# A helical minibinder against the tyrosine recombinase XerD

The starting design is a 69-residue minibinder with two helices joined by a loop, set against the bacterial recombinase XerD.

Target: MKEYRLTVEMENQFIRYLIQEEKSSHTVEKYQRDLKKFVQFLGGQEVTKDLVIEYKKSLSDRYAATSVNSMLASLNHFMQFAGWLEFKVKQIKLQRQVYCPEEKELTKEEYYRLVNTAKLMKKDRIGLIIQTICSTGIRISELIYITVASVHTGVAFATCKGKSRQIFLPHKLRMLLMKYIRQNQIRQGPVFLTREGKPVNRSNVWKEMKALCASARVLAVKVFPHNLRHLFARTYYRMEKDISKLADLLGHSSINTTRIYIVTSGTEHKKQIERMNLIL

Starting design: RPRMSEEEIADEYDDEFDDLFDYWFDDGGLGSADYVSDGDNDALFEAFEQENNALMAEFERALAEARAQ

Predicted starting complex, target first:
């Protein structure tokens, strides 16, 4: 008989999981606070979908929509961790009157200047990191899964607690990475390493990206990893107009999860990515 | 609570953007489900863009506040 009790042990296990996923300390603290609010709402009851929906409604009475959605994101992340997928809830739709200037988005031309500047400055590692993120849509925390083996096969697997996420490496990116691997004599494991041989971290990438901005004539406010992911998503969607295929590229989070999308073969995905011209 | 550096703010929001992408495109597609069933891909992508832009505005305010101090 399956029991849906949110115990203190599960809360502690969730925190350890977030640390292992390399979430920032502030993110871990936020998720913990948000989860505690839900625990207080439960009052010792087992979790049910109806209670989660009631909780969502209770938050909507007290908080702005963006704050509610932030707290629901924390809760949904816990539900994913716990394997309680049926208890995940939809966020509140934001009002359409919210407007943000497009001049804050990274353009394809600005992206090209960043990549070319990295080449001219002979900073091959950061140039390849930028192209890897922008041509695969991965999270920066997933760079560790870009391994010598994955470059040879064309598919990387990111794992979290026994579930696999597929990352498709297009041919042109693989060729660039193979050259980099040979030139730097990287035999196995993660491709992107510090001088000490450890996997690069978020701080390394952030600082190295910022170091390109002046020479590339790109505003520093535009240059961060999520804008590369956004550029990937925007470029793909404008080319393909297919959300199901885009979701496959961004979100192969579980081999065993029931999907509402049409799954496309890895070969087709690689061809579609090549047509985006984001690999120089 | 100590003041956050620009790097710490960038790390926190990187996690927030990851959650945004997951909601719309990952793990069951909670954000996309209604739009996919209606077949309205343009409305879906527009909704995602609106939420991405709102989070971007929040991120920029956080950075601007950190720089002012």
């Amino acid at each position: 008989m399956k029991e849906y009790r949110l115990t203190v042990e599960m809360e502690n296990q969730f925190i350890r999981y977030l640390i292992q996923e390399e979430k920032s300390s502030h993110t871990v603290e936020k998720y913990q606070r948000d989860l505690k609010k839900f625990v207080q709402f439960l009052g010792g009851q087992e979790v049910t979908k109806d209670l989660v929906i009631e909780y969502k409604k209770s938050l909507s009475d007290r908080y702005a929509a963006t704050s509610v959605n932030s707290m629901l994101a924390s809760l949904n992340h816990f539900m994913q961790f716990a394997g309680w997928l049926e208890f995940k809830v939809k966020q509140i739709k934001l009002q359409r009157q919210v407007y943000c200037p497009e001049e804050k988005e990274l353009t394809k031309e600005e992206y090209y200047r960043l990549v070319n500047t990295a080449k001219l400055m002979k900073k091959d590692r950061i140039g390849l990191i930028i192209q890897t993120i922008c041509s695969t849509g991965i999270r920066i925390s997933e760079l560790i899964y870009i391994t010598v083996a994955s470059v040879h096969t064309g598919v990387a697997f990111a794992t979290c607690k026994g579930k696999s996420r597929q990352i498709f490496l297009p041919h042109k990116l693989r060729m660039l990475l193979m050259k980099y691997i040979r030139q730097n004599q990287i035999r196995q494991g993660p491709v992107f390493l510090t001088r000490e041989g450890k996997p690069v971290n978020r701080s390394n990438v952030w600082k190295e990206m910022k170091a390109l901005c002046a020479s590339a004539r790109v505003l520093a406010v535009k240059v961060f990893p999520h804008n590369l992911r956004h550029l990937f998503a925007r470029t793909y969607y404008r080319m393909e107009k297919d959300i199901s295929k885009l979701a496959d590229l961004l979100g192969h989070s579980s081999i065993n999860t029931t999907r509402i999308y049409i799954v496309t073969s890895g070969t087709e995905h690689k061809k579609q990515i090549e047509r985006m011209n984001l690999i120089l | 609570r100590p003041r956050m550096s620009e790097e710490e703010i960038a790390d926190e929001y990187d996690d927030e953007f990851d959650d945004l992408f997951d909601y719309w495109f990952d793990d069951g597609g909670l954000g996309s489900a209604d739009y996919v069933s209606d077949g309205d891909n343009d409305a879906l992508f527009e909704a995602f863009e609106q939420e991405n832009n709102a989070l971007m505005a929040e991120f920029e305010r956080a950075l601007a506040e950190a720089r002012a101090q």

Binder helix 1 offers acidic side chains to target R139, R202 and R229, while phenylalanines from both helices rest along the target's H226–L250 stretch. All structures and binding effects here are computed, not measured. Each variant is built on, and compared with, the best design so far, called the reference. Changes always refer to binder residues.

## E12→S + Y35→E

E12 rests against target H26, and Y35 only grazes target K93. Predicted affinity decreases. The binder shifts, S12 finds no steady partner and E35 just brushes target K90. Losing the H26 contact may contribute.

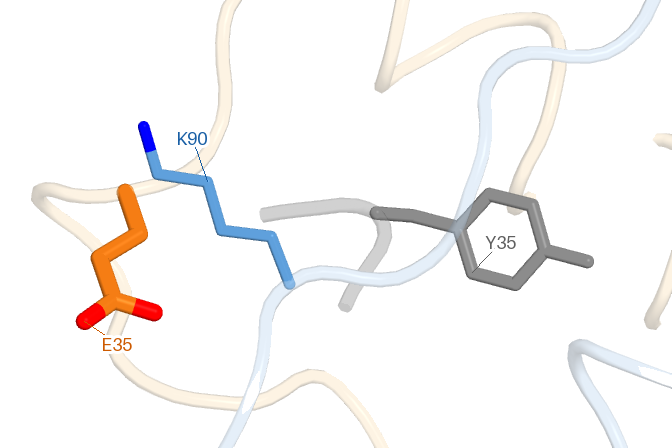
Y35→E near target K90, with the old side chain gray, the new one orange and target residues blue. Throughout, dashed lines are the polar contacts of just the one model drawn; the text follows the consensus of the predictions, so the two can differ.

## N41→Y + E46→Y

N41 contacts target Y237, K241 and I243, while E46 forms a salt bridge with target R96. Predicted affinity decreases sharply. In a shifted pose, Y41 reaches target D242 and S244, but Y46 has no lasting contact. The lost charge pair or the added bulk could be responsible.

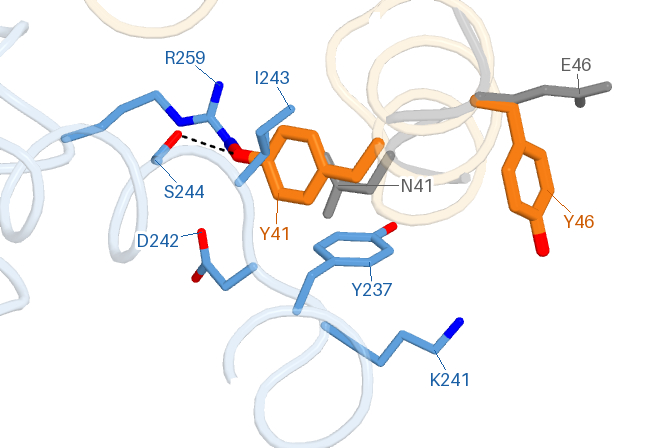
N41→Y + E46→Y, with target Y237, K241, I243 and R259.

## D18→Q + Y23→L + F59→M + E60→D

D18 meets target R139 and R229, Y23 meets K90 and Q91, F59 lies on F224 and H226, and E60 touches K104 and V221. The result is a large decrease in predicted affinity. Q18 replaces a salt bridge with neutral hydrogen bonds, L23 moves to target A73, and D60 loses V221, while M59 keeps the same partners. Several small losses may add up.

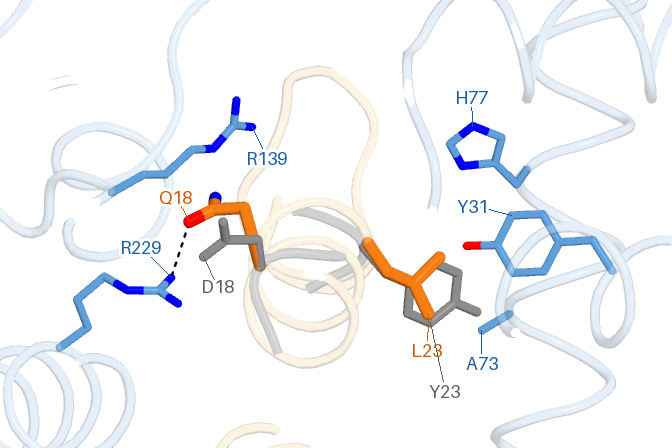
Y23→L and D18→Q, with target A73, R139 and R229.

## D11→H + N41→G

D11 pairs with target R202, and N41 lies against target Y237 and I243 while hydrogen-bonding to the K241 backbone. Predicted affinity increases, and both changes are carried forward. H11 rests on target R202 and W206, and G41 keeps the backbone hydrogen bond to Y237. As the binder shifts, its D14 and D26 gain hydrogen bonds to target H226 and H252, respectively. Removing the side chain at 41 may permit this reseating, though neither change is tested alone.

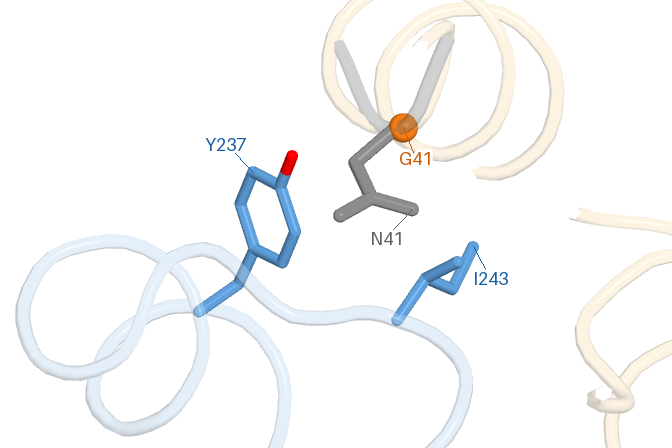
N41→G beside target Y237 and I243.

## G28→Q + L44→I + N52→F + N53→Y

G28 has no steady partner, while L44, N52 and N53 touch target I243, H230 and E102, respectively. Predicted affinity increases, making this variant the reference. Q28 hydrogen-bonds to target Q80 and K88, and I44 stays on I243. F52 covers target H226, N227 and H230, while Y53 reaches Y99, P101 and H230. The two rings plausibly bury more surface than the asparagines, but the gain belongs to the whole set.

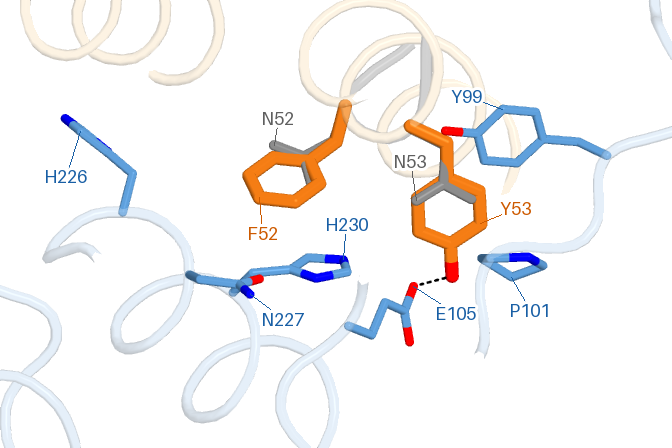
N53→Y and N52→F, with target Y99, P101, H226, N227 and H230.

## Y23→N + E58→D

Y23 lies against target Q91 and hydrogen-bonds to its backbone, whereas E58 scarcely reaches target T66. Predicted affinity decreases markedly. Neither replacement holds a contact, and binder D15 loses target K23 and S24 as the pose moves. Asparagine is probably too short to stand in for tyrosine.

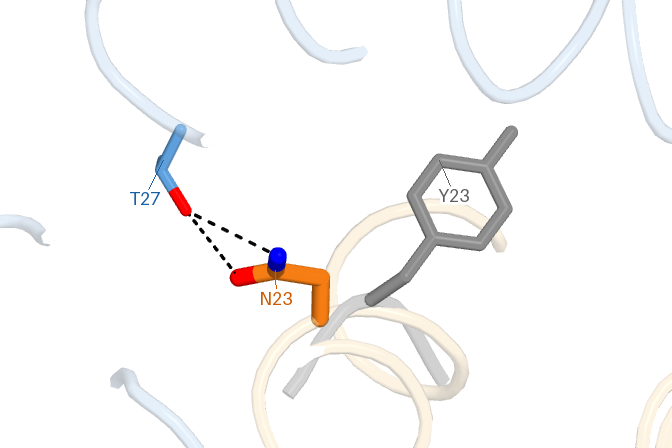
Y23→N, with target T27.

## M4→S + E7→I + F52→S + A57→I

M4 touches target H26, E7 meets S203 and W206, F52 covers H226, N227 and H230, and A57 skims K104. A steep decrease in predicted affinity follows. No reliable binding arrangement emerges, so new contacts cannot be assigned. Removing the F52 ring is one plausible cause.

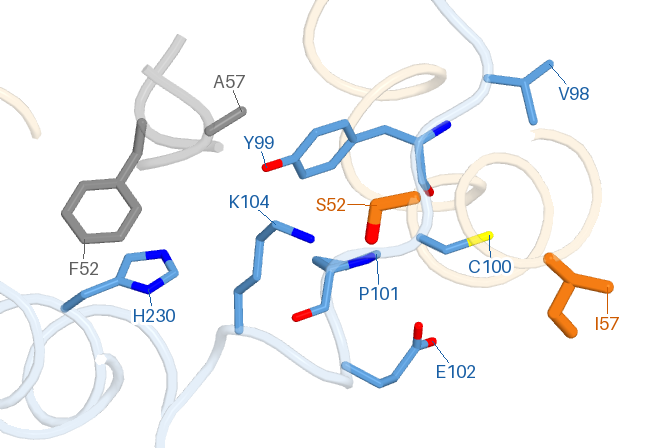
F52→S and A57→I, with target Y99, P101, K104 and H230.

## Y23→Q + F45→R + E46→Y + E49→G

Y23 contacts target Q91, and F45 nestles among target A233, R234, Y237, I243 and L246. E46 and E49 pair with target R96 and R234, respectively. Predicted affinity decreases greatly, and the binder's placement becomes uncertain. Putting a positive charge in a largely hydrophobic site while removing two salt bridges is likely costly.

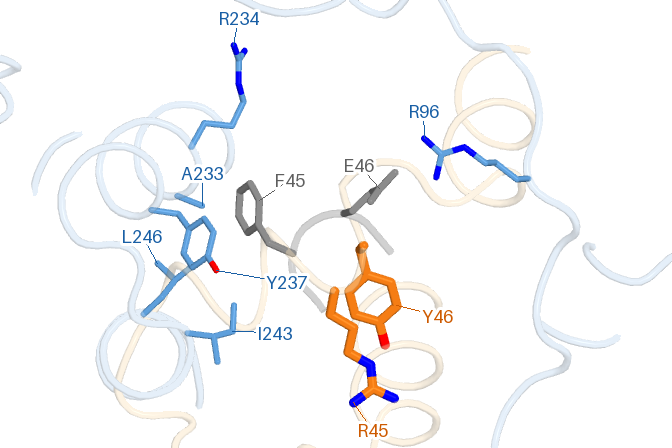
F45→R and E46→Y, with target R96, R234, Y237, I243 and L246.

## F17→S + F21→T + D34→W + G41→V

F17 lies on target F224 and H226, and F21 on H226, R229 and L250. D34 pairs with target K90 and K93, while the G41 backbone bonds to Y237. Predicted affinity decreases substantially. With no dependable pose, the cause remains open, but two packing rings and a charged anchor disappear together.

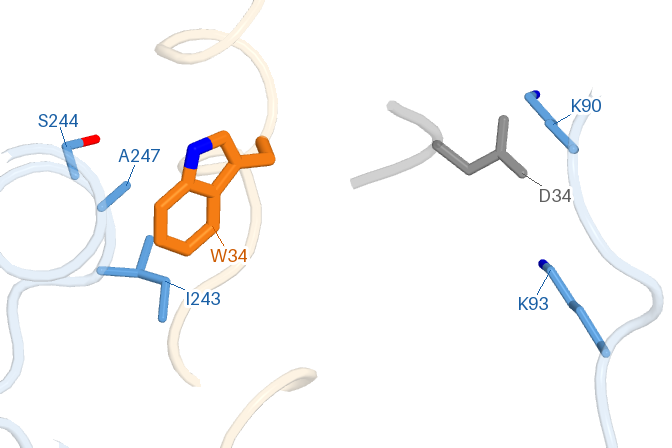
D34→W, with target K90 and K93.

## F25→Y + L30→V

F25 sits against target L246, A247 and L250, and L30 lies along target K88, V89 and K90. There is a large decrease in predicted affinity. The pose moves, Y25 keeps those neighbors and adds I243, and V30 loses steady contact. A hydroxyl may suit this nonpolar patch poorly, or valine may lack the necessary reach.

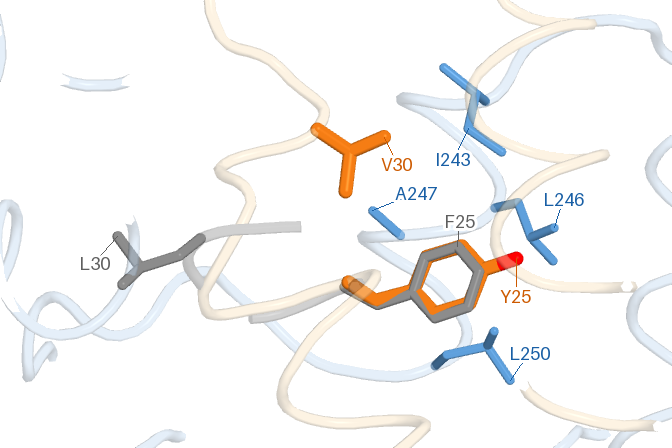
F25→Y + L30→V, with target I243, L246, A247 and L250.

## R1→H + F21→Q + D26→N + Y53→L

R1 has no steady partner in the reference. F21 contacts target H226, R229 and L250, D26 engages K163 and H252, and Y53 covers Y99, P101 and H230. Predicted affinity decreases steeply. In the shifted complex, H1 stays free, Q21 retains only L250, N26 moves to L250 and G251, and L53 touches E105. Reduced aromatic packing and the missing K163 salt bridge are likely contributors.

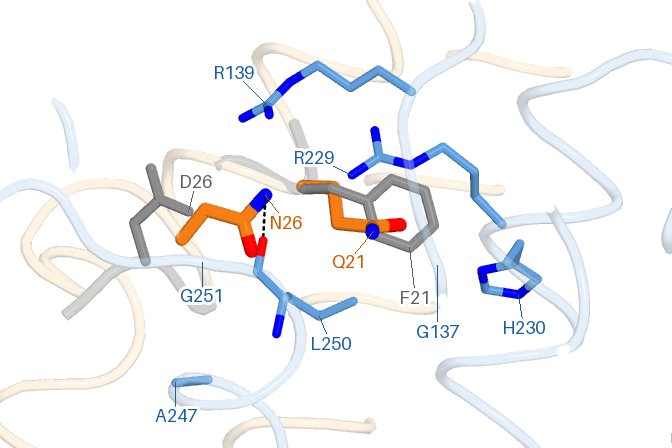
D26→N and F21→Q, with target R229, L250 and G251.

## E7→D + H11→Q + Y23→F + I44→L

E7 meets target S203 and W206, while H11, Y23 and I44 touch target R202, Q91 and I243, respectively. Here predicted affinity decreases. The binder shifts, D7 hardly reaches S203, and Q11 hydrogen-bonds to R202. F23 moves to target K30, Y31 and A73, and L44 to Q91. Shortening residue 7 and losing the tyrosine's hydrogen bond may both matter.

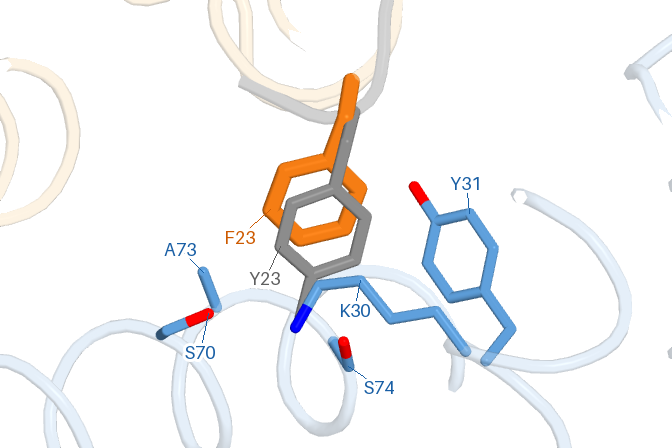
Y23→F, with target K30, Y31 and A73.

## E7→P + F25→H

E7 hydrogen-bonds to target S203 and leans on W206, while F25 occupies the target's L246, A247 and L250 patch. Predicted affinity decreases strongly, and no trustworthy pose is found. Proline may distort helix 1, and histidine is probably too polar for the patch.

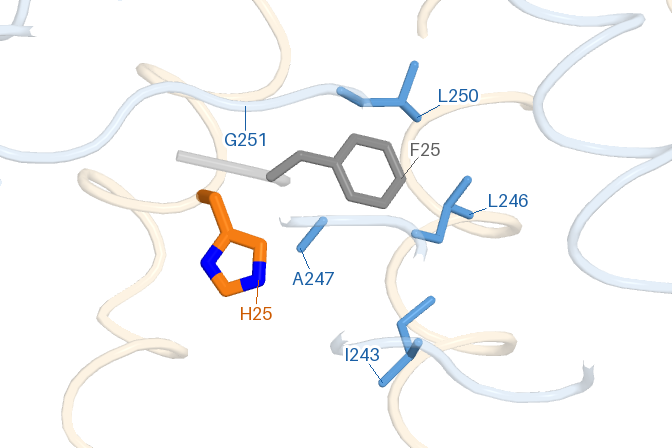
F25→H, with target L246, A247 and L250.

## D15→E + F45→Y + M56→I + L63→F

D15 engages target K23, S24, T27 and R202, and F45 fills the site around Y237, I243 and L246. M56 touches target K104 and F224, while L63 grazes V221. Despite mostly conservative changes, predicted affinity decreases sharply. The binder has no well-defined placement, so contacts cannot explain the result. Positions 15 and 45 may be sensitive to exact length and polarity.

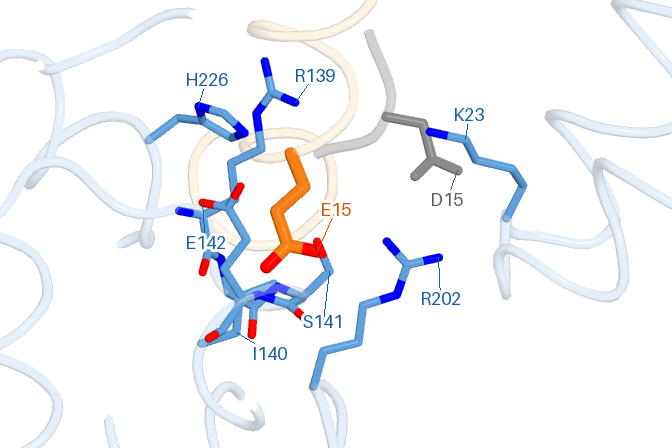
D15→E, with target K23, R139 and R202.

## What the predictions favor

The best design carries D11→H + G28→Q + N41→G + L44→I + N52→F + N53→Y. Its interface is confidently modelled, and its predicted affinity is far higher than at the start.

Final design: RPRMSEEEIAHEYDDEFDDLFDYWFDDQGLGSADYVSDGDGDAIFEAFEQEFYALMAEFERALAEARAQ

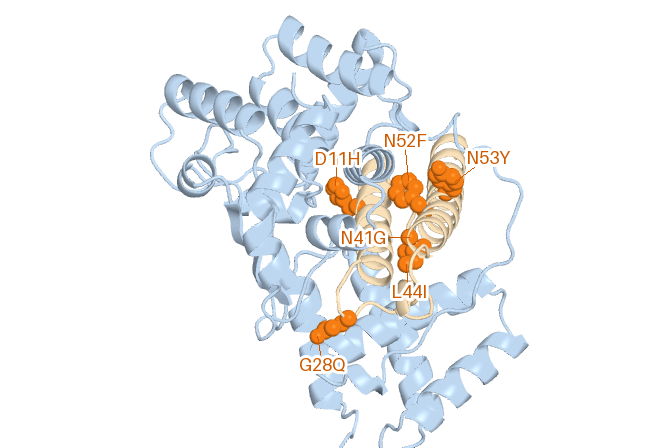
The final complex, with the target pale blue, the binder pale orange and changed side chains as orange spheres.

Every variant combines changes, so preferences at single positions are inferences. The predictions favor an aromatic core: binder F17, F21, F52 and Y53 around target H226 and H230, with F25 and F45 on the hydrophobic surface formed by target I243, L246, A247 and L250.

Around that core, they favor acids facing the target's basic residues: binder D14 and D15 at R202, D18 and D22 at R139, D26 at K163, D34 at K90 and K93, E46 at R96, and E49 at R234. Binder E7, Y23, Q28 and L30 supply reach at the edges, while glycine at 41 appears to suit the approach to target Y237.

The modelled results argue against polar replacements for the core phenylalanines, even tyrosine at 25 or 45. They also discourage neutralizing the paired acids, replacing Y23, shortening residues 7 or 30, and adding bulk at 41.